The starting design is a nanobody modelled against the β-strands of a bacterial TonB-dependent receptor domain-containing protein, which it meets with all three CDR loops and part of its framework.

Target sequence: MTLTATGKVTDNLTIVGGGTIMDLEVDKANANVGKKPTNVASKMAKLYAEYNIPMVKGLTVTGGAYYTGESYRDGANTDVIPSYTVYDGGLRYKTKLDKYPTTFIMNVTNLTDKKYWRSPTSFGEPRNLALSMKMEF

Starting nanobody: QVQLVESGGGLVQAGGSLRLSCTASGRTFGIGDMAWFRQAPGKEREFLATVWGDDGDKYYMDSVKGRFTISRDKGKNTVYLQMDSLKPEDTAVYYCTATTYFFGYEEYWGQGTQVTVSS

A model of the two together, with the target as the first chain:
Amino acid sequence: MTLTATGKVTDNLTIVGGGTIMDLEVDKANANVGKKPTNVASKMAKLYAEYNIPMVKGLTVTGGAYYTGESYRDGANTDVIPSYTVYDGGLRYKTKLDKYPTTFIMNVTNLTDKKYWRSPTSFGEPRNLALSMKMEF
Amino acid sequence: QVQLVESGGGLVQAGGSLRLSCTASGRTFGIGDMAWFRQAPGKEREFLATVWGDDGDKYYMDSVKGRFTISRDKGKNTVYLQMDSLKPEDTAVYYCTATTYFFGYEEYWGQGTQVTVSS
């Protein structure tokens, strides 16, 4: 089951949230019938917000939180991969350069530098800074 | 995911008018900015106009300013391009785009609609 809700909370604040609950089971295998599949979280949730800074035209602050529930490393469901929450933050600035509409974007993913398992064999990405510019011409 | 479908293209005589529409489906609230581009045969793709979702501000390239008007109906998730005083050099495939900033930066493109302006 997946639920999504979106809303403009104030003139300057927008919030988007959603979540998924899945009830997946192994139904045909040599063993572990009725167990959860490996590396599949049954619960996920996300929250994203944008705030337009009233005093600086074109400037928006963004933030997000992304929850992934626990999953299992093994087919017998005895080795748990812990749940985790990753937080992102960012800025967006819209302006004109030489008459061209331009958007500057700064995103920091994994703000807290959370260490987590993305899969049985892979770590989640560390904190990362991304800078982008979009110019329309 | 956002899917964009353009309509309203066709054949029109020089000096005539045409109104393009682009309807978005999927996450209707997640769409921030919408824009129009075009590409004539043998030419690079050209930005025409945008409407920003943040404040509704509109911007036009000089080549179409005064002749083309972009507008948006948020209730129908639709952006329009009203094209007046069409010239043969406006002949191109016209593309709608949408940009989302929710959960990252993504651009979506429609399949395009042909506009042909006869002299």

Residues are numbered sequentially along each chain, not by an antibody scheme. In CDR3, the binder's Tyr101, Phe102 and Phe103 cover a surface that includes target Val16, Tyr48, Tyr66 and Arg92. Binder Phe47, Trp52 and Tyr59 gather around target Pro101, while acidic side chains pair with target Lys57, Lys94 and Lys134. All structures here, and all verdicts on whether binding rises, falls or holds, come from computation rather than measurement.

Each trial alters the parent sequence, meaning the best design so far.

## Trial 1: Phe29Tyr and Ile31Asp

Q: In CDR1, binder Phe29 rests on target Thr6 and Val16, while Ile31 has no steady contact. What do Phe29Tyr and Ile31Asp do?

A: The pair is predicted to be neutral, and the parent sequence stays. Tyr29 lies against target Thr4 and Val16, and Asp31 finds no partner. The retained ring probably does much the same job.

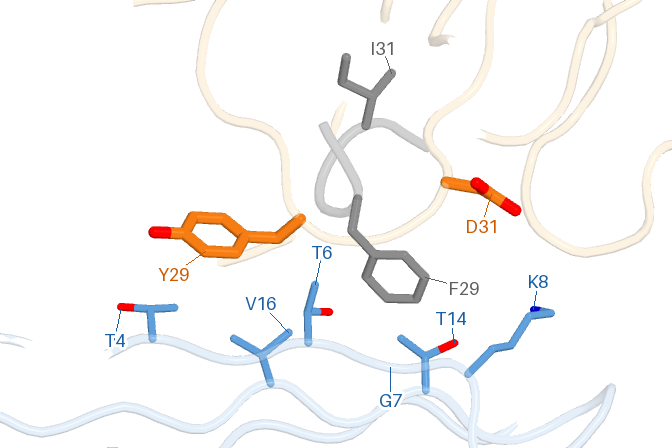
Phe29Tyr and Ile31Asp near target Thr4, Thr6 and Val16, with old side chains gray, new ones orange and target residues blue. These views use one predicted model apiece and draw its polar contacts as dashes; some don't hold up in repeat predictions, and the text doesn't count them.

## Trial 2: Phe29Tyr and Asp55Asn

Q: Binder Asp55, in CDR2, forms a salt bridge with target Lys57. What if Asp55Asn accompanies Phe29Tyr?

A: The result is again neutral in silico, and neither change is kept. Tyr29 touches target Thr6, and Asn55 only grazes Lys57, suggesting that this salt bridge is dispensable.

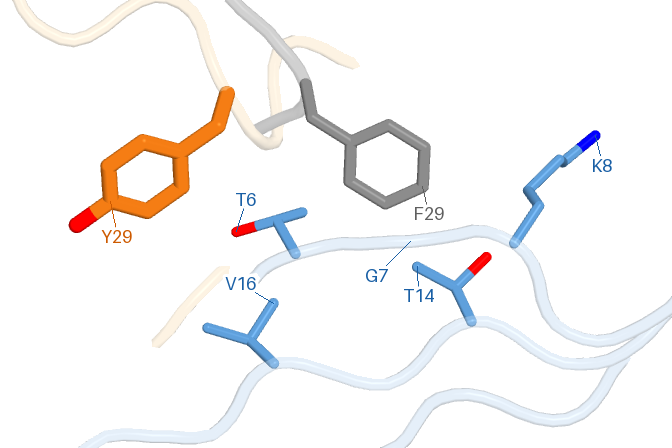
Phe29Tyr beside target Thr6 and Val16.

## Trial 3: Phe29Tyr and Tyr105Glu

Q: In CDR3, binder Tyr105 leans on target Ile105 and Lys134. How does Tyr105Glu fare alongside Phe29Tyr?

A: It is predicted to be neutral, so the parent sequence stands. Tyr29 preserves the old ring's contacts, while Glu105 stays against target Ile105 and forms a salt bridge with Lys134. Binder Thr99 and Tyr101 lose their hydrogen bonds to that lysine, which may cancel the gain.

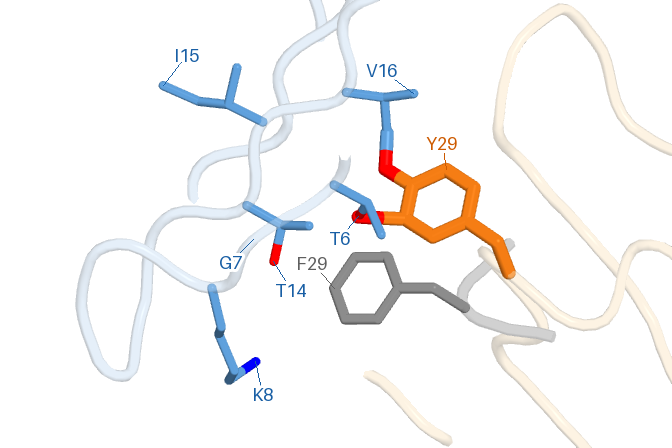
Phe29Tyr with target Thr6, Thr14 and Val16.

## Trial 4: Phe29Asp and Phe102Tyr

Q: Binder Phe29 and CDR3's Phe102 both touch target Val16, and Phe102 also meets Tyr48. What follows from Phe29Asp with Phe102Tyr?

A: The variant underperforms badly in silico and is dropped. It has no reliable modelled pose. A charge beside a hydrophobic patch could be costly, as could the added hydroxyl, but their effects cannot be separated.

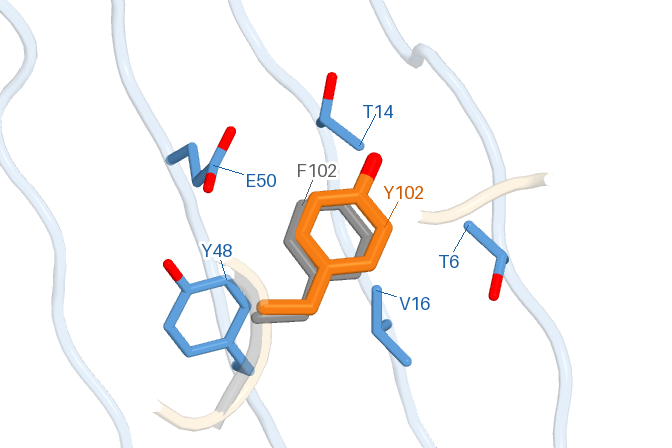
Phe102Tyr near target Val16, Tyr48 and Glu50.

## Trial 5: Phe29Asn and Thr99Glu

Q: Binder Thr99, in CDR3, hydrogen-bonds to target Lys134. What happens with Thr99Glu when Phe29Asn also replaces the ring over target Thr6 and Val16?

A: The pair is predicted to be deleterious and is not kept. Asn29 hydrogen-bonds to target Thr6 but leaves Val16. Glu99 pairs with target Lys134 yet sits near Glu136, and binder Phe47 loses its backbone hydrogen bond to target Phe137. Repulsion and lost contacts may outweigh the new bonds.

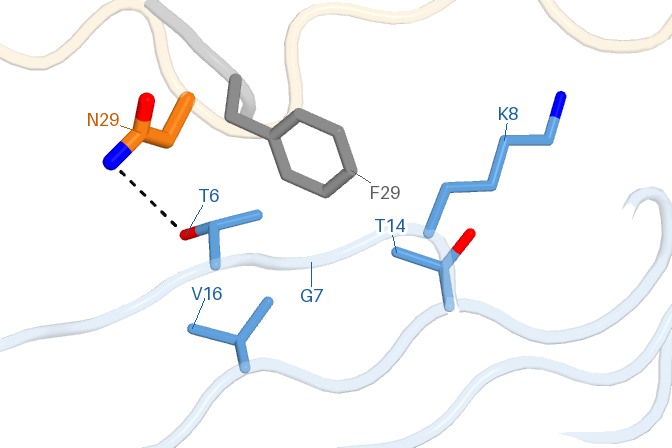
Phe29Asn beside target Thr6 and Val16.

## Trial 6: Asp54Ile and Asp57Tyr

Q: In CDR2, binder Asp54 forms salt bridges with target Arg92 and Lys94, and binder Asp57 with target Lys57. What do Asp54Ile and Asp57Tyr bring?

A: They are predicted to be strongly deleterious and are discarded. No dependable pose emerges. Replacing both acids with bulky, uncharged groups plausibly suits this basic surface poorly.

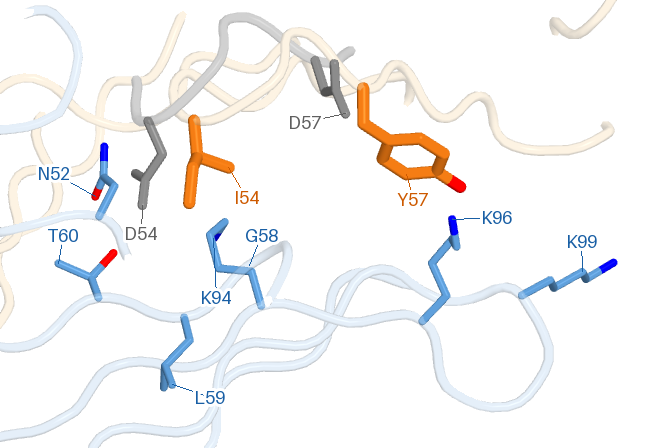
Asp54Ile and Asp57Tyr near target Asn52, Lys94 and Lys96.

## Trial 7: Gly32Pro and Phe102Ala

Q: Binder Gly32, in CDR1, has no steady contact, while Phe102 lies on target Val16 and Tyr48. How do Gly32Pro and Phe102Ala perform?

A: The variant outperforms in silico and becomes the parent sequence. Ala102 retains only target Tyr48, Pro32 has no lasting partner, and binder Tyr101 loses hydrogen bonds to target Tyr48 and Lys134. The contacts do not explain the gain. Proline might steady CDR1, or alanine might ease the fit of CDR3.

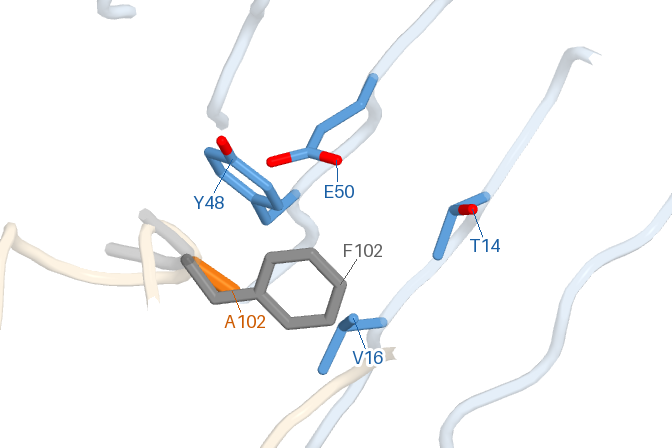
Phe102Ala beside target Val16 and Tyr48.

## Trial 8: Tyr59His and Tyr105Glu

Q: Binder Tyr59, in CDR2, touches target Lys96 and Pro101 and hydrogen-bonds to the Lys99 backbone. Binder Tyr105 now rests on target Ile105 alone. What comes of Tyr59His with Tyr105Glu?

A: The pair is predicted to be beneficial, and both changes carry forward. His59 remains against target Lys96 and Pro101. Glu105 forms a salt bridge with target Lys134, which loses its hydrogen bond to binder Thr99. The charge pairing may help, but Tyr105Glu belonged to a neutral pair in trial 3, so His59 or the new background could matter too.

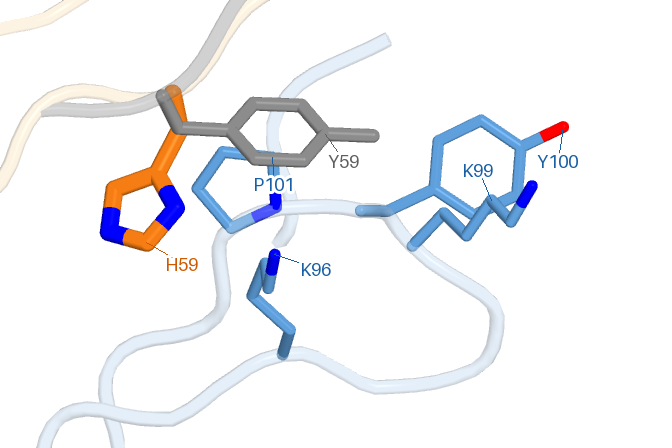
Tyr59His with target Lys96, Lys99 and Pro101.

## Trial 9: Asp33Met and Thr50Val

Q: Binder Asp33, in CDR1, pairs with target Lys94, and CDR2's Thr50 touches target Pro101. What is the effect of Asp33Met and Thr50Val?

A: This variant underperforms by a wide margin in silico and is set aside. Its pose is uncertain. Since valine is close to threonine in size, losing the acid seems the likelier cause, though neither change is tested alone.

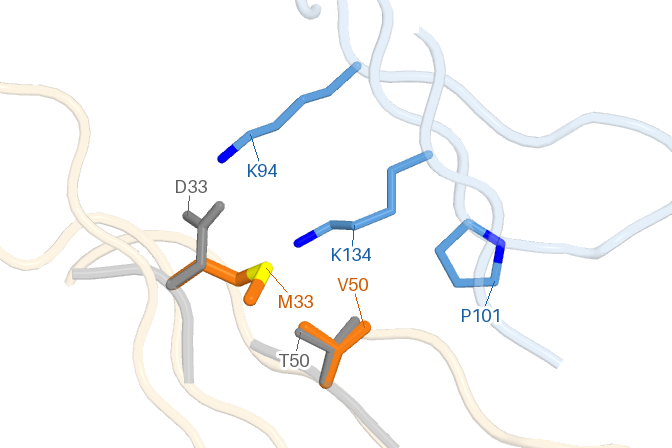
Asp33Met and Thr50Val, laid onto the earlier design's pose, near target Lys94 and Pro101.

## Trial 10: Asp57Glu and Phe103Ile

Q: Binder Asp57 pairs with target Lys57, while binder Phe103 nestles among target Val16, Lys46, Leu47, Tyr48 and Tyr66. Where do Asp57Glu and Phe103Ile lead?

A: They are predicted to be strongly deleterious, and the parent sequence stays. Glu57 keeps the salt bridge, but Ile103 contacts target Asp88 instead of the old patch. A branched side chain probably cannot replace the broad, flat ring there.

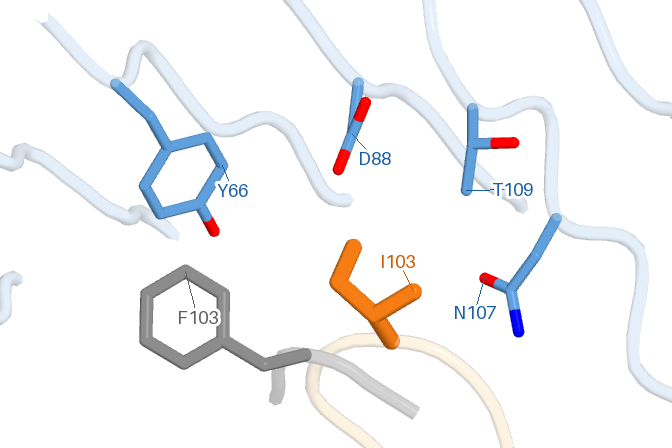
Phe103Ile near target Tyr66 and Asp88, with the old binder laid onto the new pose.

## Trial 11: Gly30Tyr and Thr50Phe

Q: Binder Gly30, in CDR1, just brushes target Thr6, and binder Thr50 sits against target Pro101. What do Gly30Tyr and Thr50Phe do?

A: The pair underperforms severely in silico and is dropped. Tyr30 reaches target Lys8, Phe50 has no steady contact, and binder Asp54 loses its salt bridge to target Lys94. One or both rings may be too bulky for the existing fit.

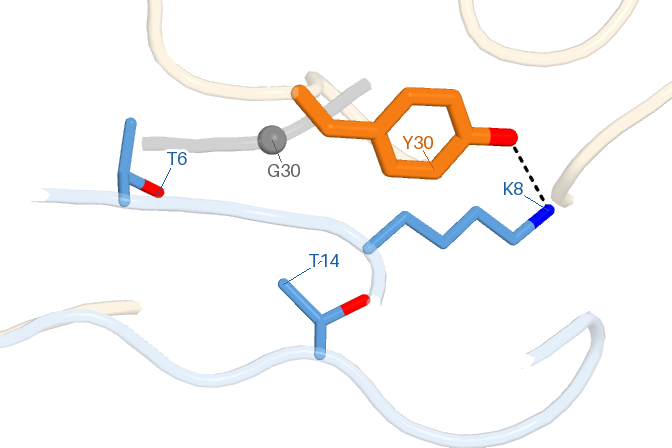
Gly30Tyr near target Thr6, Lys8 and Thr14.

## Trial 12: Phe29Leu and Phe103Ser

Q: Binder Phe29 now touches target Thr4 and Val16, and Phe103 covers the patch around target Tyr48. How do Phe29Leu and Phe103Ser fare?

A: They are predicted to be deleterious and are not retained. Leu29 keeps target Val16, while Ser103 only hydrogen-bonds to target Lys46. That bond probably cannot repay the lost aromatic packing.

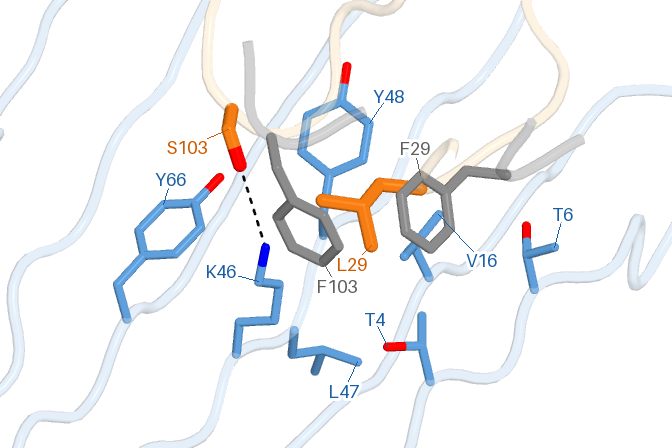
Phe103Ser and Phe29Leu with target Val16, Lys46, Tyr48 and Tyr66.

## Trial 13: Trp52His and Ala102Phe

Q: Binder Trp52, in CDR2, spans target Lys94, Thr95 and Pro101, and binder Ala102 touches target Tyr48. What results from Trp52His and Ala102Phe?

A: The variant greatly underperforms in silico, leaving the parent sequence in place. His52 holds only target Lys94, while Phe102 meets target Thr14, Val16, Tyr48 and Glu50. Lost packing on target Pro101 is a plausible cause, though restoring Phe102 may also undo some of the gain from trial 7.

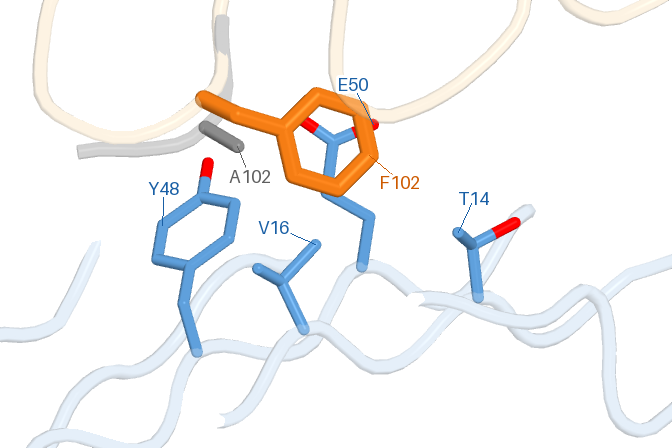
Ala102Phe among target Thr14, Val16, Tyr48 and Glu50.

## Trial 14: Gly30Gln and Tyr101Gln

Q: Binder Gly30 skims target Thr6, and binder Tyr101 lies against target Arg92, Lys94 and Ile105. What happens with Gly30Gln and Tyr101Gln?

A: The changes are predicted to be strongly deleterious and are discarded. Gln30 hydrogen-bonds to target Glu50, and Gln101 keeps only target Arg92. Binder Asp54 gains a salt bridge to that arginine but approaches target Glu50. Losing the ring's packing may be the main cost, with repulsion adding to it.

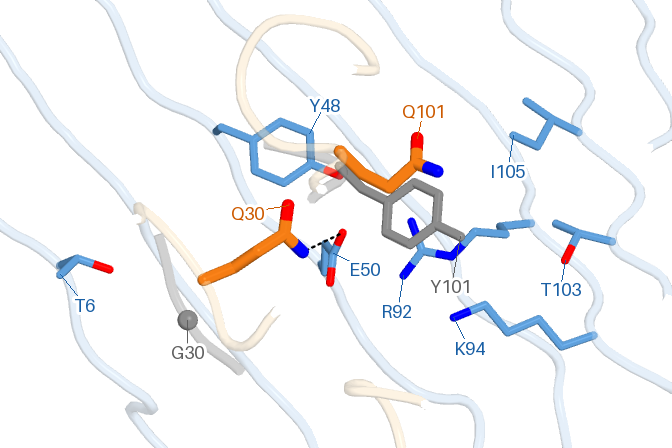
Tyr101Gln and Gly30Gln near target Glu50, Arg92, Lys94 and Ile105.

## Trial 15: Asp54Ser and Asp57Glu

Q: Binder Asp54 has a backbone hydrogen bond to target Asn52 and a salt bridge with Lys94, while binder Asp57 pairs with target Lys57. What do Asp54Ser and Asp57Glu do?

A: They are predicted to be neutral, so the parent sequence stays. Ser54 keeps the backbone bond and Glu57 the salt bridge, while binder Tyr101 now hydrogen-bonds to target Lys94 instead of resting on it. The charge at binder position 54 thus seems dispensable here, and tolerance of Glu57 points toward Phe103Ile as the problem in trial 10.

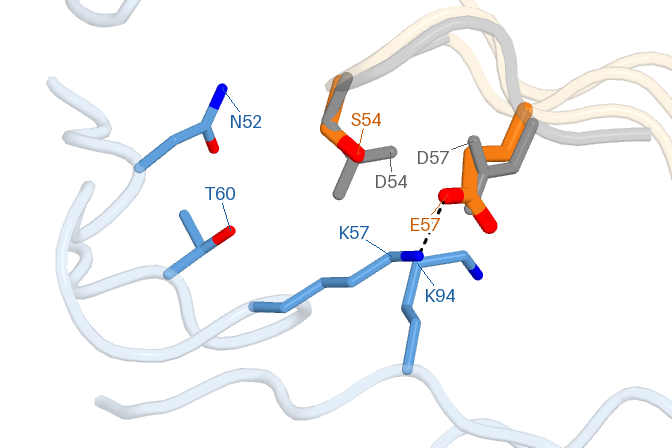
Asp54Ser and Asp57Glu with target Asn52, Lys57 and Lys94.

## The resulting design

The best design comes from trial 8 and carries Gly32Pro, Tyr59His, Phe102Ala and Tyr105Glu. It far outperforms the start in silico, although its modelled interface is only moderately certain.

Final nanobody: QVQLVESGGGLVQAGGSLRLSCTASGRTFGIPDMAWFRQAPGKEREFLATVWGDDGDKHYMDSVKGRFTISRDKGKNTVYLQMDSLKPEDTAVYYCTATTYAFGEEEYWGQGTQVTVSS

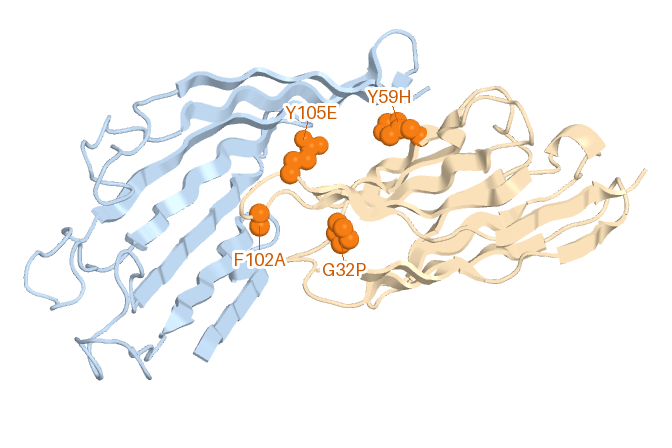
The final complex, with the target pale blue, the binder pale orange and side chains that differ from the start as orange spheres.

Because changes came in pairs, what this target wants at any single position is an inference. The predictions favor aromatic binder residues at the core: Phe103 on the patch around target Tyr48, Tyr101 against target Arg92 and Lys94, and Trp52 reaching target Pro101. They also favor acids facing the target's lysines, with binder Asp33 at Lys94, aspartate or glutamate at binder position 57 for Lys57, and binder Glu105 and Glu107 at Lys134.

Elsewhere on the binder, they favor Pro32 together with a small Ala102, His59 together with Glu105, a ring at position 29 and a small polar residue at 54. They disfavor bulk at binder positions 30 and 50, an added acid at 99 near target Glu136, and trading broad aromatic packing for an isolated hydrogen bond.